The surface that the binder covered was a patch of beta strands and loops on a bacterial cupin type-2 domain-containing protein. The strands offered mostly polar and charged side chains, while the loops presented prolines, histidines and a phenylalanine. Every structure here, and every conclusion about binding, came from computational prediction rather than measurement.

The target sequence: MAQYKLAHIDMKGNRGELHDLLNLTGAEVSCNTLPAGASVPFVHHHTQNEEVYLILEGKGMLYIDGEEVPLKEGDCFRIDPQGERCLRAADDSAMRFICIQAKAGSLEGFTMSDAVVTESGSKPSWL

The starting design, a 74-residue minibinder: GKKQLVLIIRYYNVKDKKKKEKVLAYAFKTKKARKSFKDAVKKNPEKYFGKNTVVKLEDAEYTASEFPKDVDLH

In silico complex, binder last:
């Protein structure tokens, strides 16, 4: 069984879901475009997952727990599971973003404490 | 509750062996805005949903309680 899976998505498309495409078990990652003037249809929350958004292009608005927060390219934000959220694109601009869902509280041993340098064996041609 | 003007988009990749249909929805402030986007997708569905994709588009109006559970909200 391979230790990796590779696929290709259209980063400019309206929806790409990596969970199914890559058989993910620790997160969902989606590439998204909200068309100009479009909104997620309803305010909602999650039960377990936090979400992280990366706004890649365009502008819009985040509704969160009674607040409206303008969004633009380069903005990134976390929404905890119980936050009542709704996203929209601006009337005159689509908004393209990546959304990541992972179970809140599950991150352990990030980069510094989970990585091990391989000191022997075969190497890539550029090392 | 208030009814939202929704475009339901059902789509699948014809090269996917399972032909698993996925479902998206967007709300728009006006029927004109909904129609404009619907027409753009009809003209060139691959621009929005990728190569080898078939789309079905449905205008709808829903309250929150009527909204289909199989639609991804993020």
């Amino acid at each position: 069984m391979a230790q990796y899976k590779l696929a290709h998505i259209d980063m400019k498309g309206n929806r790409g879901e990596l969970h199914d495409l890559l058989n993910l078990t620790g997160a969902e990652v989606s590439c998204n475009t909200l068309p100009a003037g479009a909104s997620v249809p309803f305010v909602h929350h999650h039960t377990q997952n936090e979400e992280v958004y990366l706004i890649l292009e365009g502008k819009g608005m985040l509704y969160i727990d009674g607040e409206e927060v303008p969004l633009k390219e380069g903005d990134c934000f976390r929404i905890d599971p119980q936050g009542e959220r709704c996203l929209r694109a601006a009337d005159d601009s689509a908004m393209r973003f990546i959304c990541i869902q992972a179970k809140a509280g599950s991150l352990e041993g990030f980069t510094m404490s989970d990585a091990v340098v391989t000191e022997s064996g075969s190497k890539p041609s550029w090392l | 509750g208030k009814k939202q003007l929704v475009l339901i988009i059902r789509y699948y990749n014809v090269k996917d062996k399972k032909k698993k249909e996925k479902v998206l929805a967007y709300a728009f402030k006006t029927k004109k805005a909904r129609k404009s986007f619907k027409d753009a997708v009809k003209k060139n569905p691959e621009k929005y949903f990728g190569k080898n994709t078939v789309v079905k588009l449905e205008d709808a109006e829903y309250t929150a309680s009527e909204f289909p559970k199989d639609v991804d909200l993020h």

The binder's second strand lay along the target's P35 to P41 loop, with a backbone hydrogen bond joining binder A27 to target S39. Its two helices reached target P35 and N14, and its C-terminal tail ran past target F42 to end near R15, H44 and H46. A script chose the changes, all in the binder. Each mutant was built on and compared with the template, meaning the best design so far, initially the starting sequence.

F28E/F67L was predicted to impair binding. On the second strand, F28 had rested against target G37 and A38, but glutamate reached only A38. In the tail, L67 kept target F42 and let go of P41. Binder Y26, Y48 and F49 also lost side-chain contacts with target N14. A charged group may be a poor cover for a glycine-alanine stretch, though either change could have been responsible.

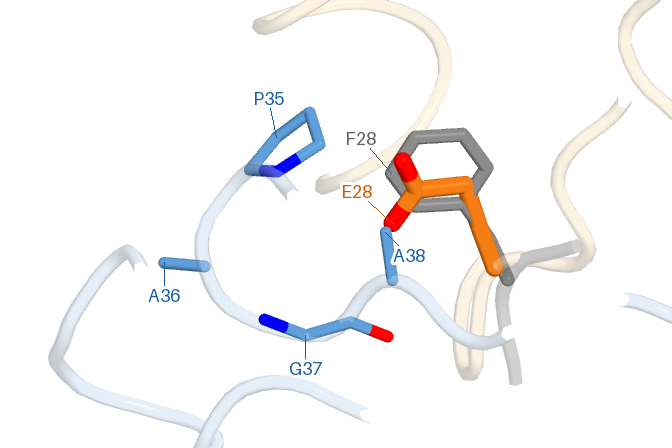
Binder change F28E beside target P35 to A38, with the old side chain gray, the new one orange and target residues blue. These views use one predicted model apiece and draw its polar contacts as dashes; the discussion ignores those that don't recur across predictions.

Y48L/T63P was also expected to be a weaker binder. Leucine in the second helix preserved tyrosine's contacts with target N14, including the backbone hydrogen bond. Proline removed a marginal contact with target F42, from which binder Q4 and A64 also slipped away. Because proline restricts the backbone, it may have repositioned the loop leading into the tail.

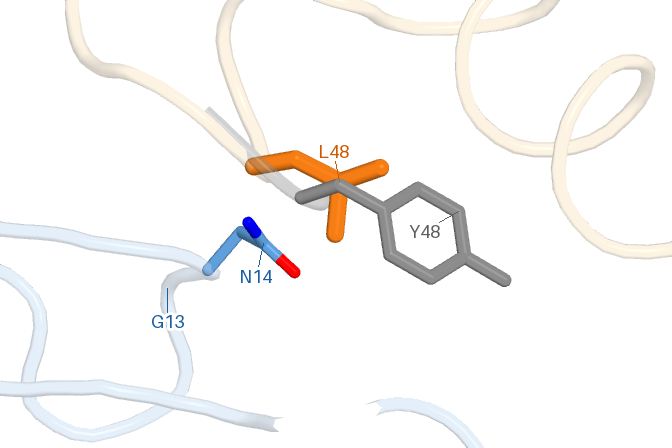
Binder change Y48L with target G13 and N14.

For F49S/F67M, the prediction was impaired binding. Methionine still covered target P41 and F42, but serine in the second helix lost the hold that F49 had on target N14. Binder Y26 lost its hydrogen bond to N14 too, and binder K22 its salt bridge with target E17. Serine was possibly too small to support this edge of the interface.

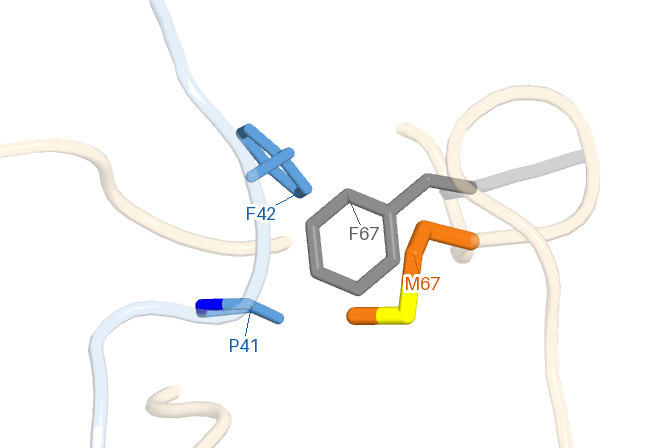
Binder change F67M with target P41 and F42.

L24M/F37L was expected to be a much weaker binder. M24, on the second strand, still lay against target R15, and L37, in the first helix, still met target P35. The only loss was a hydrogen bond from binder Y26 to the backbone of target T33, so the contacts did not account for so large a drop.

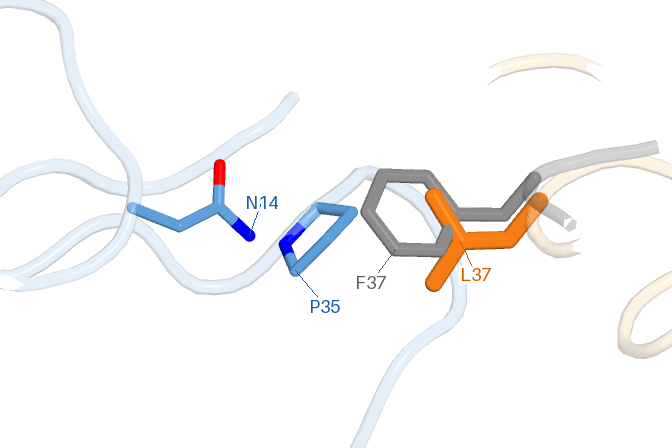
Binder change F37L near target N14 and P35.

Y26W/A27I was predicted to impair binding. Tryptophan kept the second strand's nonpolar contacts with target L34, P35 and A38 and added V40, but it lost tyrosine's hydrogen bonds to target N14 and the T33 backbone. Isoleucine retained alanine's backbone bond to target S39 and its contact with P41. The missing hydroxyl or the extra bulk on the strand could have outweighed the added contact.

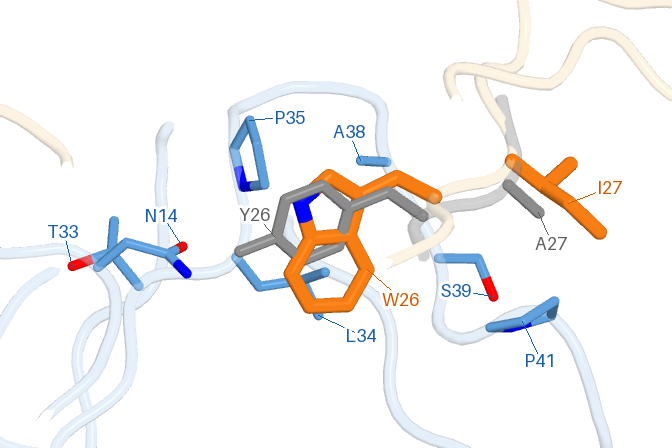
Binder changes Y26W/A27I among target N14, T33, L34, P35, A38, S39 and P41.

D72L/L73I left predicted binding about the same. In the tail, D72 had formed a salt bridge with target R15 while sitting near the like charge of target E17, and leucine replaced both interactions with simple packing. I73 traded target V40 and P41 for F42, and its backbone hydrogen bond moved from target H44 to R15. Losing an attraction and a repulsion together may have evened out.

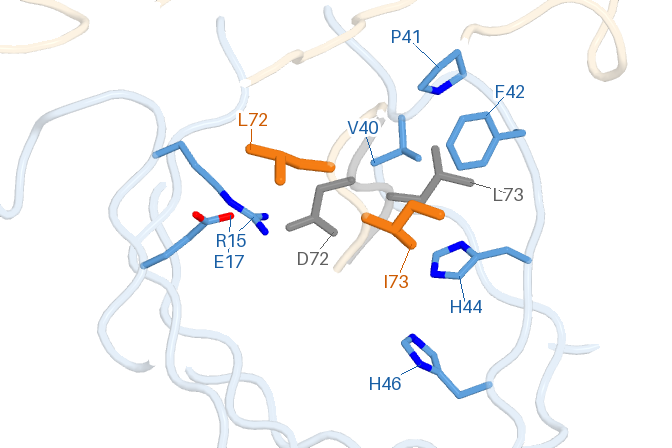
Binder changes D72L/L73I with target R15, E17, V40, P41, F42, H44 and H46.

Q4L/F49Y was expected to bind more weakly than the template. On the first strand, leucine lay against target P41, whereas glutamine had met F42. Y49 only grazed target N14, and binder Y48 lost its packing there. As with serine at position 49, a looser fit around N14 was a plausible cause, though the changes were not separated.

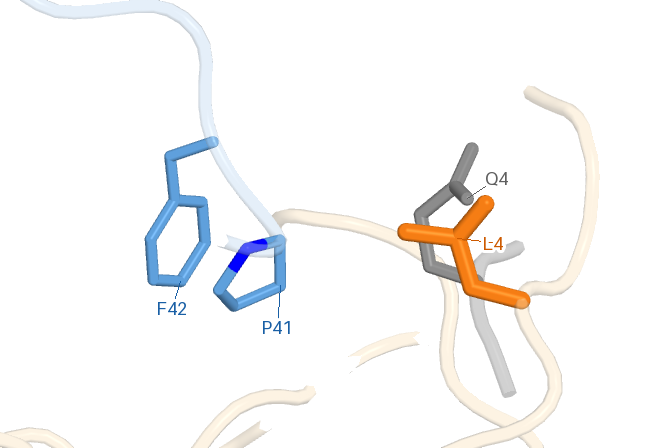
Binder change Q4L with target P41 and F42.

K22L/F37N made no clear difference to predicted binding. Leucine gave up the second strand's salt bridge with target E17, while a new one formed between binder K20 and target D20, perhaps compensating. Asparagine stayed against target P35, suggesting that binder position 37 did not strictly need an aromatic ring.

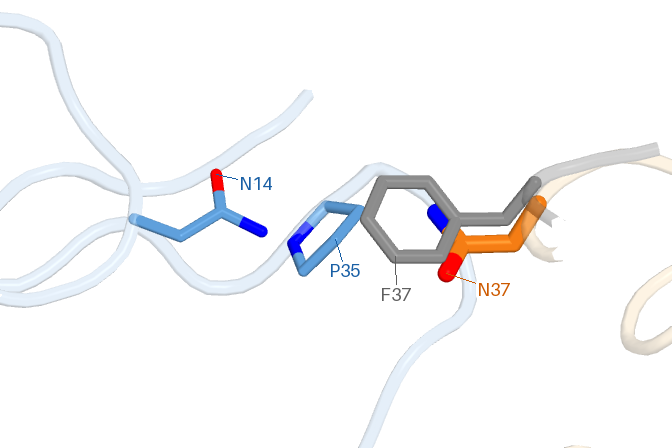
Binder change F37N near target N14 and P35.

With A27Y/A64G, binding was predicted to be impaired. Tyrosine kept the backbone bond to target S39 and the contact with P41, but found no new partner for its ring. Glycine, in the loop before the tail, all but lost target F42, and binder Q4 lost it too. Both larger residues at position 27 had now appeared in weaker mutants, hinting at limited room, although glycine's flexibility could also have been costly.

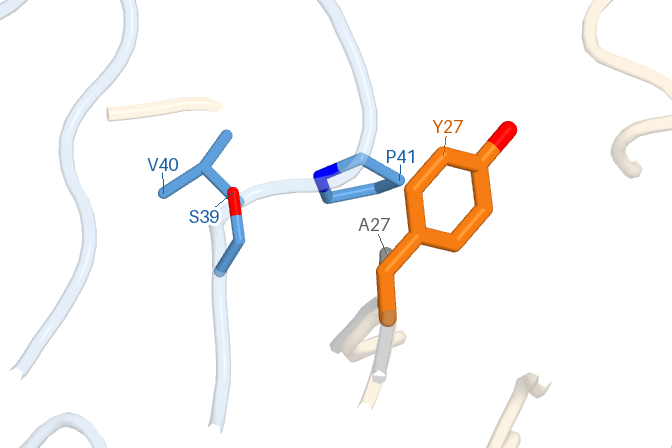
Binder change A27Y along target S39, V40 and P41.

D72A/H74N was predicted to improve binding and became the template. Alanine only brushed target R15 and E17, removing both the salt bridge and the repulsion. At the C-terminus, histidine had lain against target N32 and F97. Asparagine instead hydrogen-bonded to target S30 and N32 and touched C99, while keeping the bond to R15 and the backbone bonds to H44 and H46. A compact amide that both donates and accepts hydrogen bonds probably suited this polar pocket, but its share of the gain was not isolated.

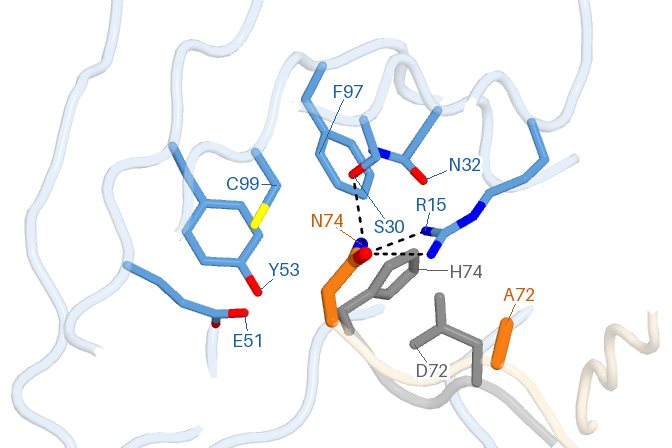
Binder changes D72A/H74N with target R15, S30, N32, E51, Y53, F97 and C99.

F67Y/N74S was expected to be a weaker binder than this new template. Tyrosine covered target P41 and F42 as phenylalanine had. Serine retained the links to target R15, H44, H46 and C99, but not the hydrogen bonds to S30 and N32. It may have been too short to span the pocket.

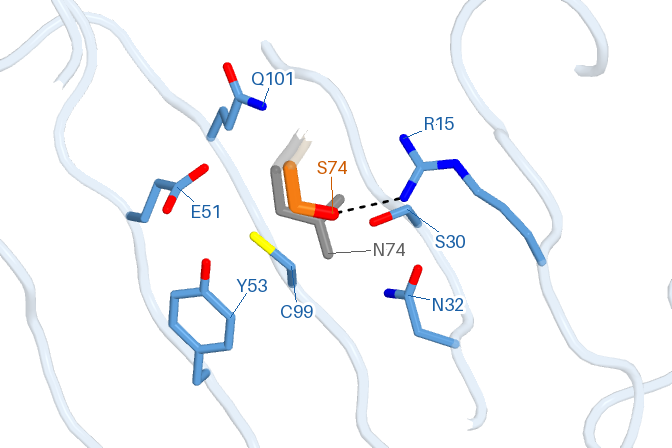
Binder change N74S with target R15, S30, N32, E51, Y53, C99 and Q101.

F28Y/F67L was expected to be a stronger binder, and both changes were carried forward. Y28 kept a ring over target G37 and A38, and L67 met both P41 and F42. The tail shifted toward target R15, with binder A72 settling against it and the L73 backbone hydrogen-bonding to it. Meanwhile, binder Y26 lost its bond to target T33, N74 its bond to N32, and L73 its packing against H44, so the contacts gave no simple reason for the gain. F67L had earlier accompanied F28E in a weaker mutant, which cast suspicion on the glutamate, though the template had also differed.

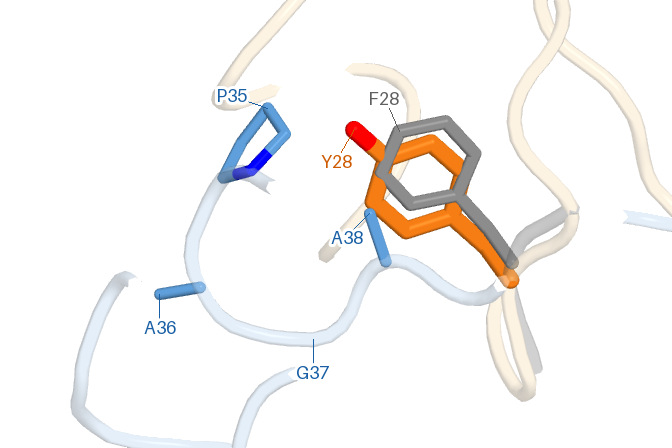
Binder change F28Y beside target P35 to A38.

Predicted binding was essentially unchanged by F37Y/A64V. Tyrosine stayed on target P35 and added a hydrogen bond to N14, while valine firmed up a marginal contact with target F42. These additions brought no evident benefit, and the template stayed as it was.

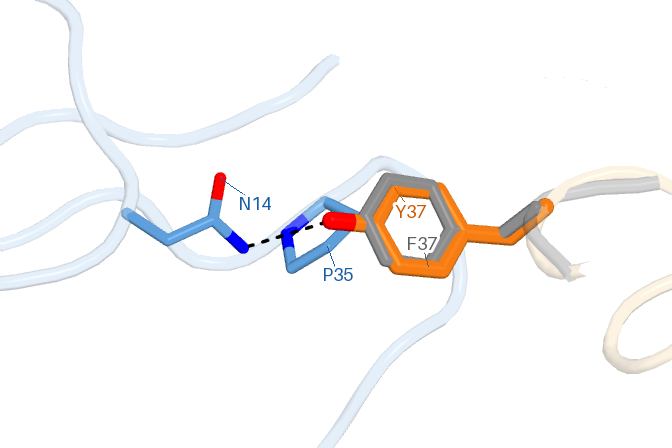
Binder change F37Y with target N14 and P35.

K18E/V71I was expected to bind about as well as the template. Binder loop position 18 had no lasting contact with the target under either charge. In the tail, isoleucine lost valine's faint touch on target F42, while binder L73 regained target H44. Both changed positions seemed peripheral.

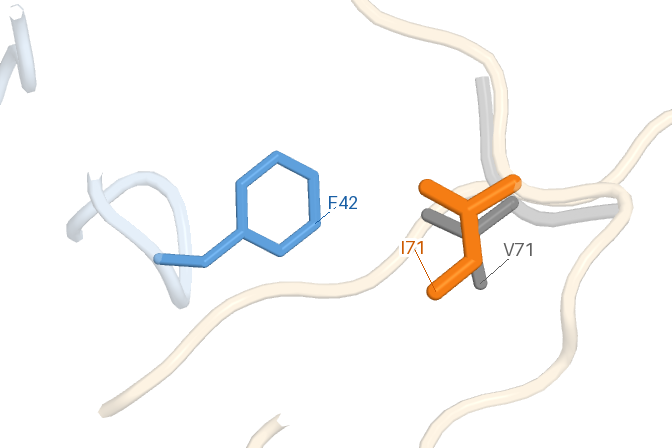
Binder change V71I near target F42.

A33Q/N44D likewise had little effect on predicted binding. Glutamine reached from the first helix to hydrogen-bond with target D91, which alanine had not touched, and binder loop position 44 stayed clear of the target. A bond at the rim competes with water, which may be why it added little.

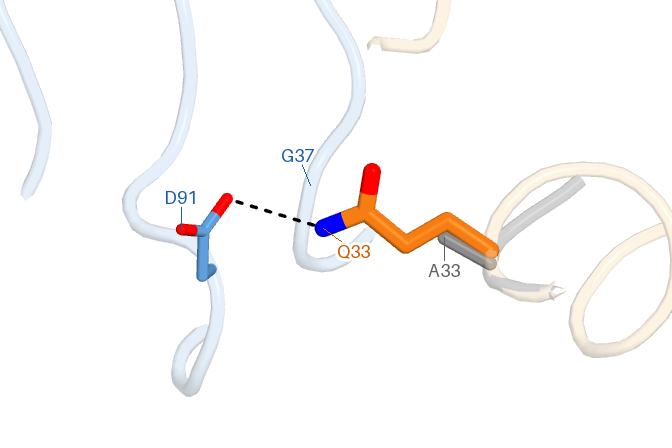
Binder change A33Q near target G37 and D91.

For F37Y/F49L, the expectation was a binder of similar strength. Y37 again lay on target P35 and hydrogen-bonded to N14. Leucine preserved the second helix's contact with N14, which serine had lost and tyrosine had loosened, suggesting that a sizeable nonpolar side chain was enough at position 49.

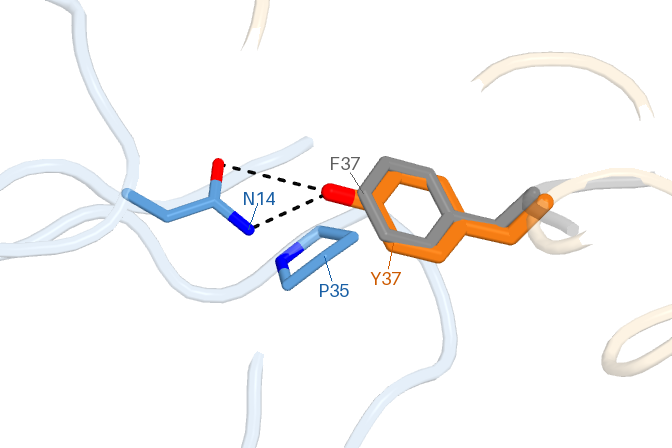
Binder change F37Y against target N14 and P35.

K47E/N74W was predicted to impair binding. Position 47, in the second helix, only skimmed the target, near D10 before and near D10 and K12 afterward. Tryptophan spread across target N32, L34, V40 and F97, hydrogen-bonded to N32 and kept the backbone bonds to H44 and H46. However, it gave up asparagine's bonds to target R15 and S30 and the contact with C99. The pocket appeared to reward well-placed polar groups more than bulk.

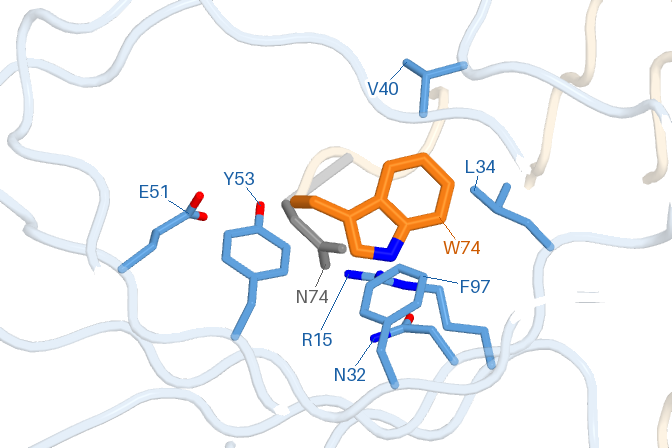
Binder change N74W among target R15, N32, L34, V40, E51, Y53 and F97.

Q4Y/A72K was expected to be a weaker binder. Tyrosine, like glutamine, hardly reached target P41. Lysine lay along target R15 and E17 and formed a salt bridge with E17, while binder K29 lost its bridge to target D91. With opposite charges side by side on the target, either charge at binder position 72 may meet repulsion along with attraction.

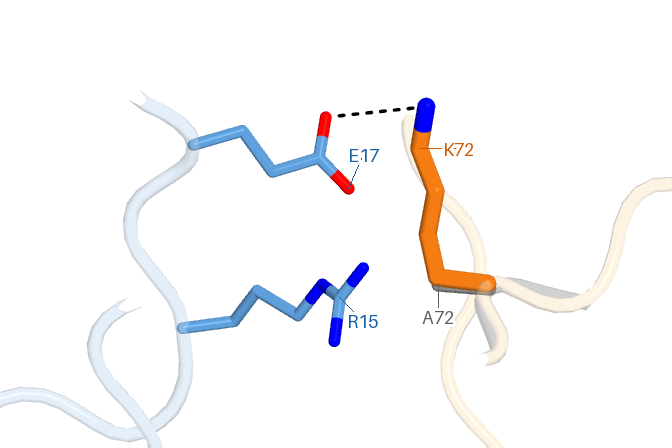
Binder change A72K with target R15 and E17.

Y28E/F37Y was predicted to impair binding severely. As before, glutamate kept target A38 but lost G37. The tail shifted too: binder L67 left target P41, and L73 lost target F42 and its backbone bond to R15. Y37 made the same contacts with target N14 and P35 as in two mutants with unchanged predictions, so losing the ring at position 28 to a charge was the likely cause.

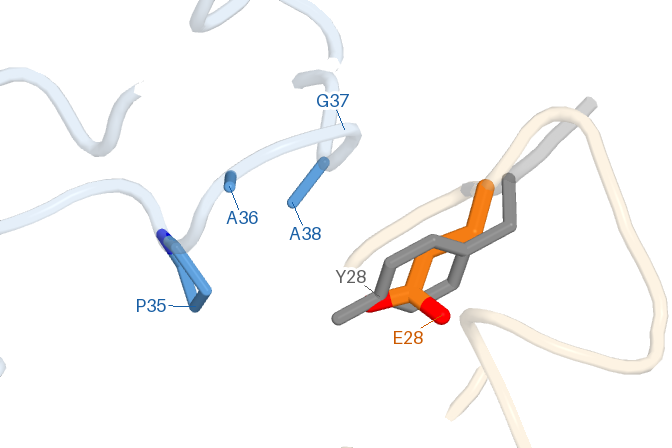
Binder change Y28E beside target P35 to A38.

The best design overall was therefore the template carrying F28Y/F67L/D72A/H74N. It had a confidently modelled interface and was expected to be a much stronger binder than the starting design.

Its sequence: GKKQLVLIIRYYNVKDKKKKEKVLAYAYKTKKARKSFKDAVKKNPEKYFGKNTVVKLEDAEYTASELPKDVALN

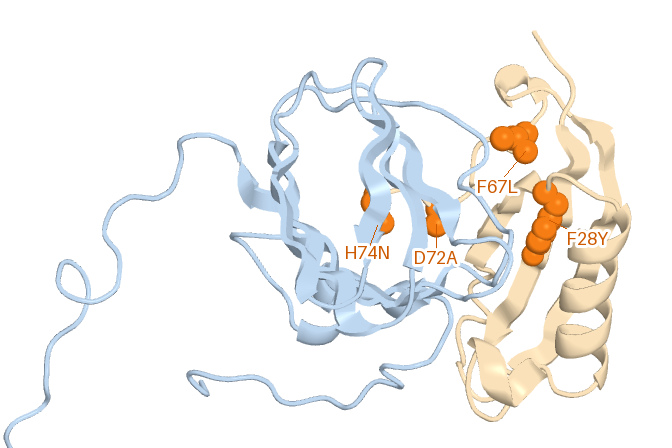
The final complex, with the target pale blue, the binder pale orange and the side chains that differ from the start shown as orange spheres.

For this target, the predictions favored an interface carried by the binder's second strand and tail. On the strand, that meant tyrosine at 26 to cover target L34, P35 and A38 and bond to N14, a small residue at 27 pairing with the target S39 backbone, and an aromatic ring at 28 over target G37 and A38. In the tail, they favored leucine at 67 against target P41 and F42, and an uncharged residue such as alanine at 72 beside target R15. At 74 they favored asparagine, bonding to target R15 and S30 while its backbone held H44 and H46. Phenylalanine or leucine at binder position 49 supported the edge at target N14.

The clearest thing to avoid was glutamate at binder position 28. Bulk at 26, 27 or 74, serine at 49 or 74, tyrosine at 49, lysine at 72 and the L24M/F37L pair also went with weaker predicted binding, though changes always came in pairs and individual blame remained an inference. Extra hydrogen bonds at the rim brought no predicted gain.